The target is an isochorismatase-like domain-containing protein from Lactococcus.

Target sequence: MTKALLVIDLQNGVGPLFEFEKIIQNINQRICEFREKAEPIIFIQHQSVGLAEGSEPWQFVSELAIKPDDIVIAKTQGNAFYKTELKQTLDNLGIDALEICGAQTEYCVDATVKAAYYAGYQISVTPNAFSTVDTQEFPASKINKFYWGMWSWLSESSPLV

Starting minibinder sequence: NEEARAFFRFQLRIFERQGGDEYRPDFTNLLYSPFLANHLVSQGMSREEIKSYVEGLTDEELERVLDELAR

Structure prediction before any mutation:
């Protein structure tokens, strides 16, 4: 099983994320672990009207442990596979398992997790490495808990034991 | 329970905000999978059987099944 880390949309204009400082520390730790094992890391960068390419909001957060030669894939929709190079990049790297982290929990993270699951990848989500903002319906903390439970069902991890 | 049903409706609204057809194709069936899947596991279905069943539903059929489970 060949595994890649997928880091979604950690950009200045995405947020302010609930518990950002904790989330970014956990993401950077996992990046370090993947680098130590020479396992691929892929960064996803969203583009939209409010995240125009080249703008300050579009840039990755300065805390992110990204390097200039890392793989970056741009997207314009929530699903990182939709009309992007992601599938081809993963095929070229021989990847059949994905670990996913980033933002926002109920949007790009969820859409990409489900896309990967349906495409046949073994999926996992990095614990405590995803977040979102409060909504009128639910605080971000509840959103994070609900989606974590849902994704755990889709992964090989068993939350019941 | 009521919170699970509330989160199910929340997921539907998020899906609609993301543009429906362009966003939805392979994942509409999985938007509701944990809620539906837990029910189908309680009926004795394996993970593979659940996946096949859910993938065979139209969007209308899936909505109908989930509405019944949310009652």
């Amino acid at each position: 099983m060949t595994k890649a880390l997928l880091v979604i949309d950690l950009q200045n204009g995405v947020g302010p994320l609930f518990e950002f400082e904790k989330i970014i520390q956990n993401i950077n730790q996992r990046i370090c672990e993947f680098r130590e094992k020479a396992e691929p890391i892929i960064f996803i960068q969203h583009q939209s009207v409010g995240l125009a390419e080249g703008s300050e909001p579009w840039q990755f957060v300065s805390e992110l442990a990204i390097k200039p030669d890392d793989i970056v894939i741009a997207k314009t929709q929530g699903n990182a596979f939709y009309k992007t190079e992601l599938k081809q990049t993963l095929d070229n790297l021989g990847i059949d398992a994905l670990e996913i982290c980033g933002a926002q929990t109920e949007y790009c993270v969820d859409a990409t997790v489900k896309a990967a699951y349906y495409a046949g990848y073994q999926i996992s989500v990095t614990p405590n490495a995803f977040s979102t903002v409060d909504t009128q319906e639910f605080p971000a903390s509840k959103i994070n808990k609900f989606y974590w439970g849902m994704w755990s069902w889709l992964s090989e991890s068993s939350p019941l034991v | 329970n009521e919170e699970a049903r509330a989160f199910f409706r929340f997921q539907l609204r998020i899906f609609e905000r993301q543009g429906g057809d362009e966003y939805r194709p392979d994942f509409t069936n999985l938007l509701y999978s944990p809620f539906l899947a837990n029910h189908l596991v309680s009926q004795g279905m394996s993970r593979e059987e659940i996946k096949s069943y859910v993938e065979g539903l139209t969007d209308e059929e899936l909505e109908r099944v989930l509405d019944e489970l949310a009652r």

All structures and binding outcomes here are computer predictions, not measurements.

The first mutant, I50V in the binder's helix 3, is predicted to bind better than the starting design and becomes the reference. The model cannot place the starting binder reliably, and Val50 makes no consistent contact with the target, so the contacts do not explain the gain.

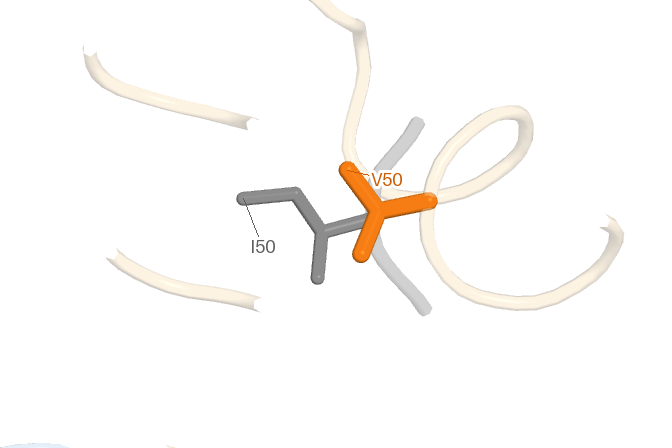
I50V, with the old side chain gray and the new one orange; target residues, blue in close-ups, are too distant to appear here. Here and below, any dashes link polar atoms that lie close in one sampled model; the description keeps to bonds found in a majority of the models.

F7Y and F10Y, both in helix 1, together rank lower and are dropped. In the reference, Phe7 rests on target Phe146 and Tyr147, while Phe10 lies among target Glu106, Thr135, Glu137, Phe138 and Ile143. The mutant has no dependable placement, perhaps because an added hydroxyl is costly to bury.

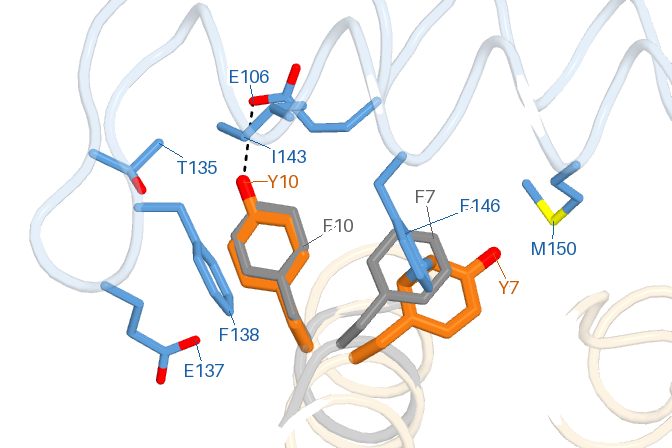
F7Y and F10Y near target Glu106, Phe138, Ile143 and Phe146.

F27Y, in helix 2, leaves the ranking about level and is not kept. Phe27 has no lasting contact, and the tyrosine only grazes target Lys114, apparently too lightly to matter.

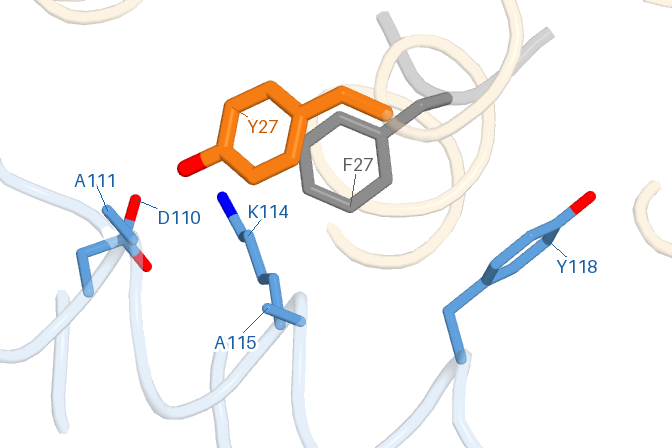
F27Y beside target Lys114, Ala115 and Tyr118.

The predicted effect of F10D with F27L is negative, so the reference stands. The model no longer settles on a binding geometry. Phe27 has little contact to lose, whereas Asp10 replaces a well-packed ring with a negative charge where target Glu106 and Glu137 could repel it.

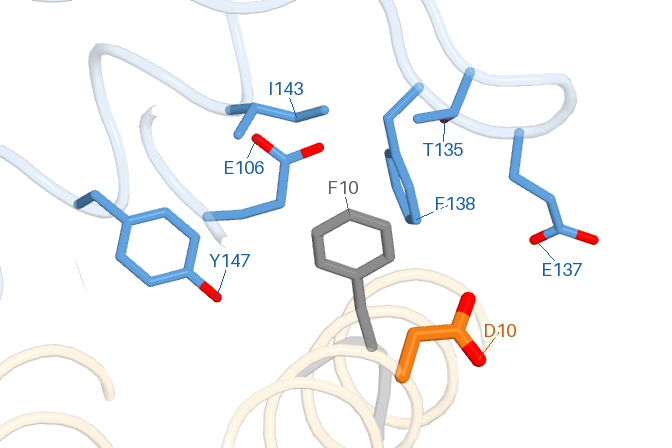
F10D among target Glu106, Glu137, Phe138 and Ile143.

K51R, in helix 3, makes no appreciable difference and is set aside. Lys51 does not consistently reach the target, while the arginine hydrogen-bonds to target Tyr117, leans on Trp153 and forms a salt bridge with Glu156. Extra contacts need not improve a prediction.

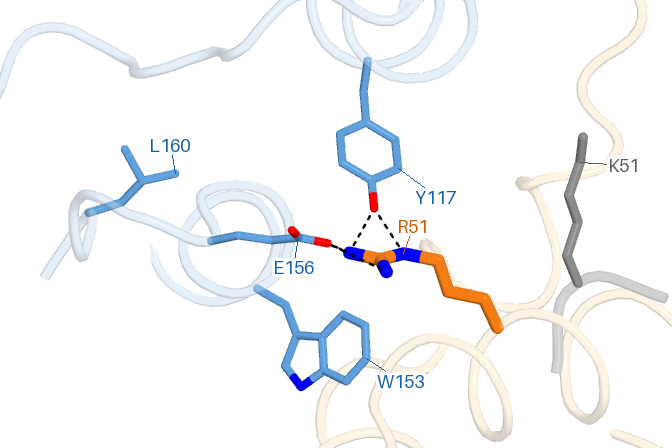
K51R with target Tyr117, Trp153 and Glu156.

F27L alone ranks about the same as the reference and is not adopted. Neither side chain holds a contact with the target. This points to F10D as the damaging half of the earlier pair.

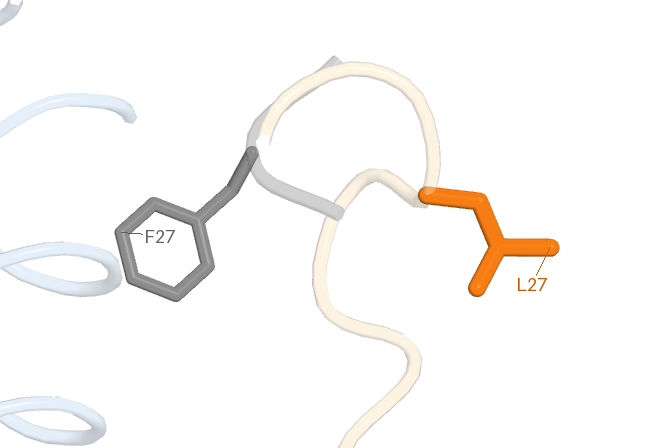
F27L, with the old binder laid onto the new pose and no target residue near enough to draw.

The mutant with L30M in helix 2 and R47F in helix 3 is predicted to bind worse and is discarded. Leu30 has no stable contact and Arg47 only brushes target Trp153, yet the mutant cannot be placed with confidence. These contacts leave the loss unexplained.

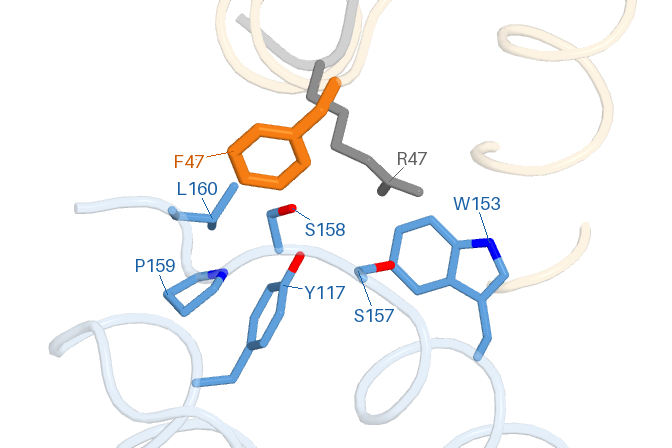
R47F laid onto the earlier design's pose, near target Trp153, Ser158 and Leu160.

Pairing L30M with the loop substitution E22D has a neutral predicted effect, and neither is retained. Glu22 lies against target Tyr82, whereas the shorter aspartate hydrogen-bonds to target Asn79. Met30 reaches target Tyr117 and Tyr118. Its tolerance here casts suspicion on R47F in the previous mutant, without isolating it.

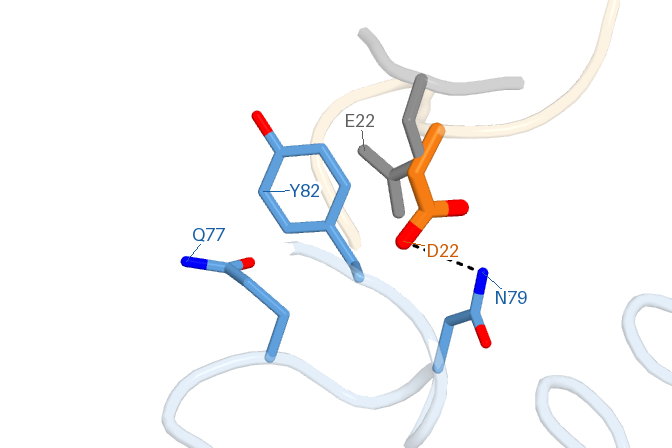
E22D with target Gln77, Asn79 and Tyr82.

With E3F in helix 1 and E22F in the loop, the design is less likely to bind, by the model, and the reference stays. Glu3 normally forms a salt bridge with target Lys142 and touches Phe146, while Glu22 meets target Tyr82. The mutant lacks a reliable pose. Losing the salt bridge may contribute, but the two substitutions are not separated.

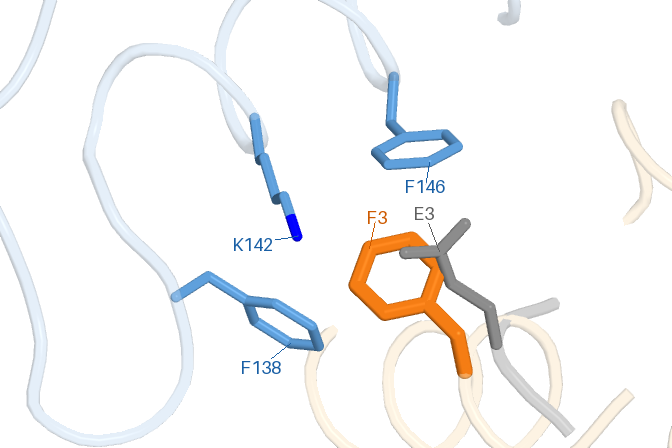
E3F next to target Phe138, Lys142 and Phe146.

E3K with F10I ranks far lower and is rejected. No trustworthy pose emerges. Lysine would put a positive charge by target Lys142, and branched isoleucine may fit poorly where the flat Phe10 ring meets target Phe138 and Ile143. Either could be responsible.

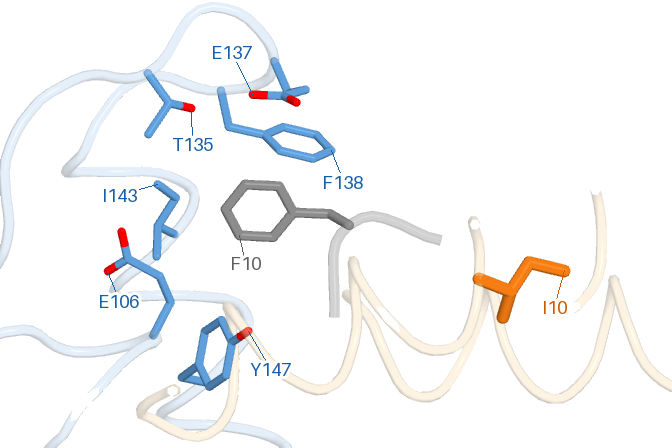
F10I laid onto the earlier design's pose, among target Glu106, Phe138, Ile143 and Tyr147.

F27Y with P34L, both in helix 2, is predicted to bind more tightly and becomes the reference. Pro34 touches only target Met150, while leucine also reaches Trp153 and Leu154, and removing a proline may steady the helix. Tyr27 now lies against target Tyr118, as does binder Asp26, which adds a backbone hydrogen bond. Since F27Y alone is neutral, the gain probably depends on P34L, by itself or in concert with the tyrosine.

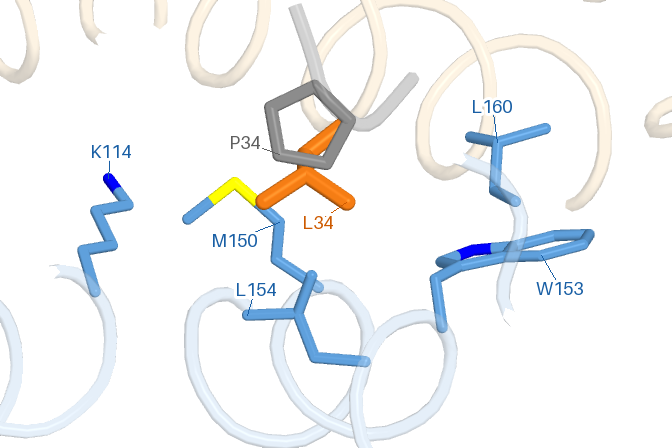
P34L facing target Met150, Trp153 and Leu154.

F7L with L30F ranks higher, and both are carried forward. Leu7 keeps the old ring's contacts with target Phe138 and Phe146. Leu30 is by now part of the interface, and Phe30 keeps its contacts with target Tyr117, Tyr118, Leu154 and Val161, leaving target Lys114 to binder Leu34. A ring may suit these tyrosines, but the contacts change too little to explain the gain clearly.

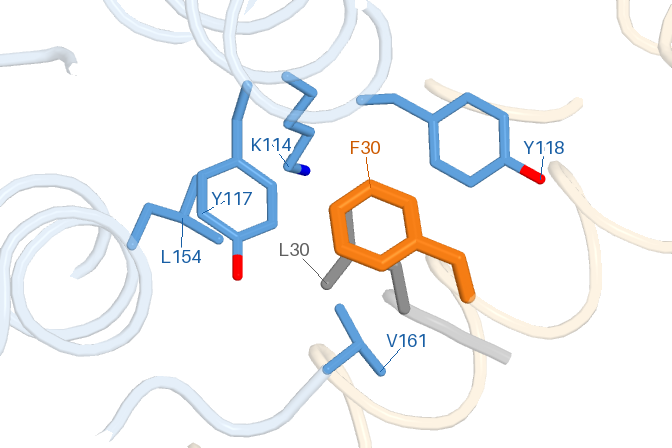
L30F against target Tyr117, Tyr118, Leu154 and Val161.

The helix 2 pair Y27L and A37E is predicted to bind far more weakly and is dropped. Leu27 still meets target Tyr118. Ala37 sits against target Trp153 and Leu160, but glutamate only skims Trp153, and binder Leu34 and Phe35 lose target Met150. A charge on this nonpolar patch is a plausible cause, though losing the Tyr27 ring may also matter.

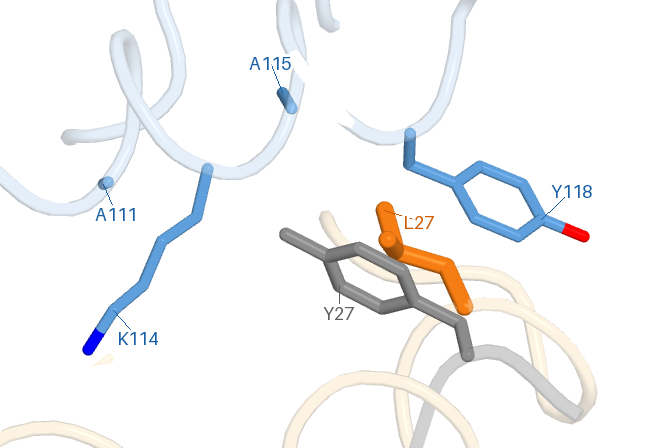
Y27L near target Lys114, Ala115 and Tyr118.

L7F with R47N leaves predicted binding essentially unchanged, so Leu7 and Arg47 stay. The restored Phe7 adds target Tyr147. Asn47 remains against target Trp153 and trades a hydrogen bond to Ser152 for bonds to Trp153 and Ser157. Meanwhile binder helix 2 loses some packing against target Met150 and Leu154, which may offset these additions.

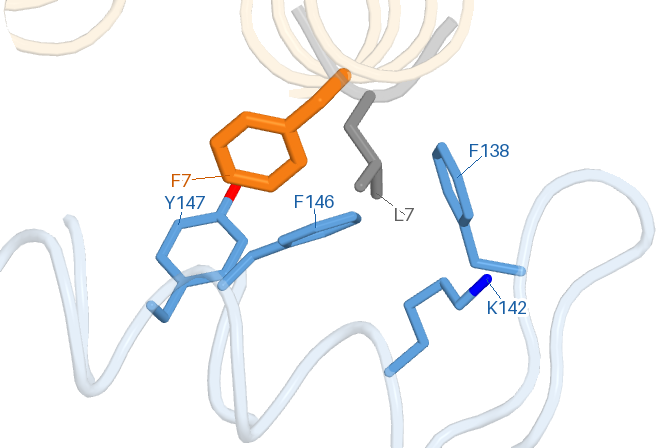
L7F with target Phe138, Phe146 and Tyr147.

For E22R in the loop with E55K in helix 3, the predicted effect is strongly negative, and neither is kept. Arg22 hydrogen-bonds to target Gln77 in place of Tyr82, while binder residue 55 hardly reaches target Leu160 in either form. Helix 2 loses packing against target Met150 and Leu154, but so does the preceding neutral mutant. The added positive charge or the lost Tyr82 bond may therefore matter more.

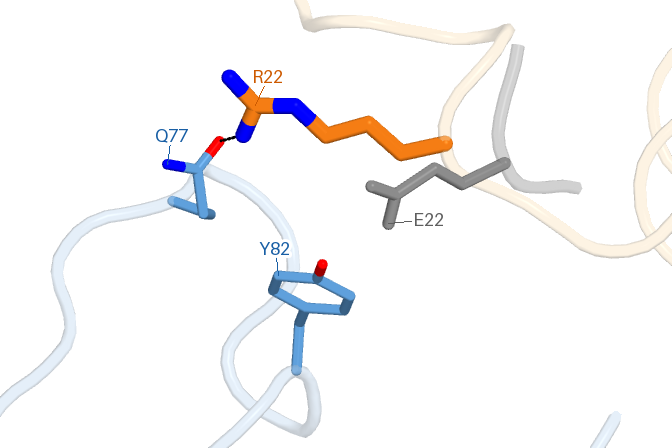
E22R beside target Gln77 and Tyr82.

A6V, in helix 1, ranks far below the reference and is discarded. Both side chains touch target Phe138, and the only contact lost is between binder Phe35 and target Met150, which hardly explains so large a drop. Branched valine may crowd this spot, and it generally suits a helix less well than alanine.

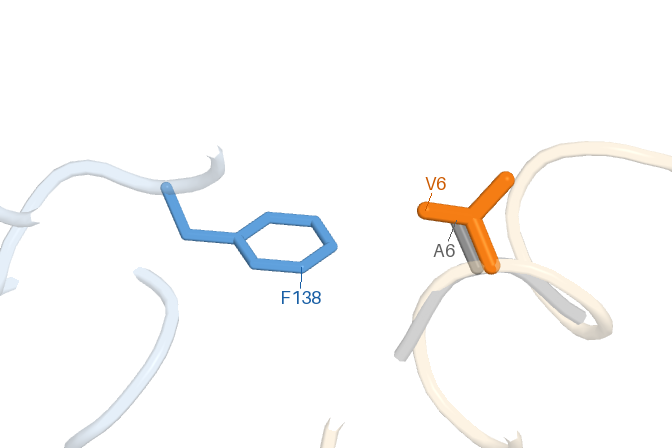
A6V next to target Phe138.

N38I in helix 2 with E55A in helix 3 is more likely to bind, by the model, and takes over as the reference. Asn38 touches target Met150, whereas isoleucine spans Met150 and Trp153, plausibly a better match for that nonpolar surface. Ala55 gives up a marginal contact with target Leu160. Elsewhere, binder Phe10, Tyr23 and Tyr27 pick up target Tyr147, Tyr82 and Ala115, respectively. Neither substitution is tested alone.

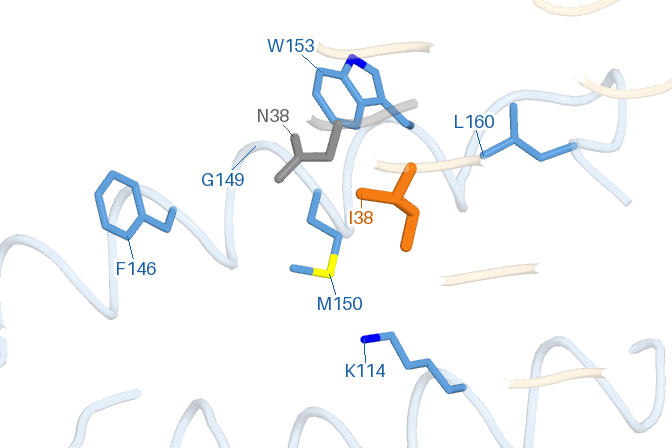
N38I with target Met150, Trp153 and Leu160.

I38N with K51R is predicted to bind much worse, so the reference holds. Asn38 hydrogen-bonds to the target backbone at Phe146 and Met150 but leaves Trp153, and the contacts just gained elsewhere disappear. Arg51 exchanges packing against target Leu160 for a salt bridge with Glu156 and a bond to the Ser158 backbone. K51R alone is neutral on an earlier reference, which suggests that losing Ile38 matters, although Lys51 has no packing to lose in that earlier setting.

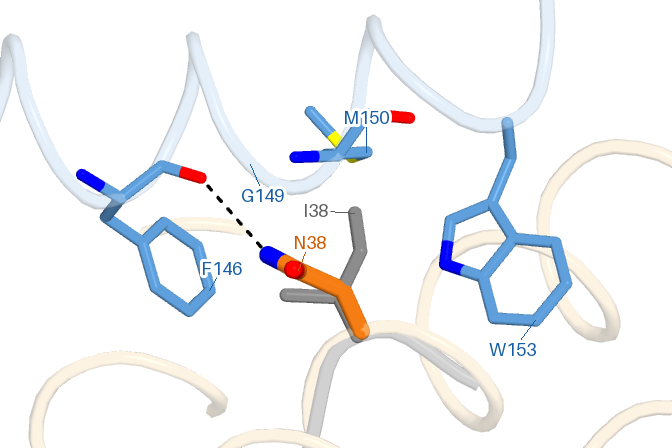
I38N near target Phe146, Met150 and Trp153, with the old binder laid onto the new pose.

E3R in helix 1 with F35A in helix 2 ranks on a par with the reference and is not taken up. Arg3 turns the salt bridge with target Lys142 into a meeting of like charges, and Ala35 gives up the ring's contact with target Lys114. Neither interaction appears essential in this design.

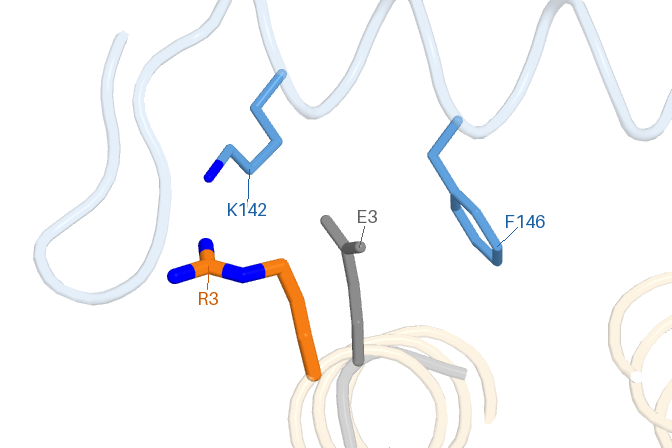
E3R beside target Lys142 and Phe146.

The best design overall carries F7L, F27Y, L30F, P34L, N38I, I50V and E55A. It is predicted to bind far better than the start, and its interface is modelled with confidence.

Final sequence: NEEARALFRFQLRIFERQGGDEYRPDYTNFLYSLFLAIHLVSQGMSREEVKSYVAGLTDEELERVLDELAR

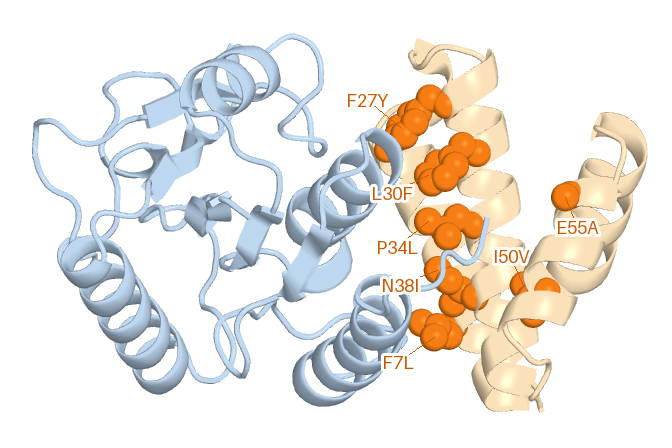
The final complex, with the target pale blue, the binder pale orange and the side chains that differ from the start as orange spheres.

The predictions favor a binder with a broad nonpolar face on helix 2. Tyr27 and Phe30 supply rings for the target surface around Tyr117 and Tyr118, while Leu34 and Ile38 supply aliphatic bulk across target Met150, Trp153, Leu154 and Leu160. Each arrives in a paired substitution, so the face is better supported than any one member. On helix 1, the model prefers phenylalanine at position 10, against target Phe138, Ile143 and Tyr147, and small alanine at position 6, and it accepts leucine or phenylalanine at position 7. Valine is favored over isoleucine at position 50, for no visible reason.

Polar contacts border this core, with binder Arg13, Asp26 and Arg47 meeting target Glu137, Tyr118 and Glu156, respectively, but extra hydrogen bonds and salt bridges bring no dependable predicted gain. The predictions argue against valine at binder position 6. On the weaker evidence of paired substitutions, they also argue against replacing Phe10, putting charged or polar side chains at positions 37 and 38, putting phenylalanine at 47, or making 22 and 55 both positive.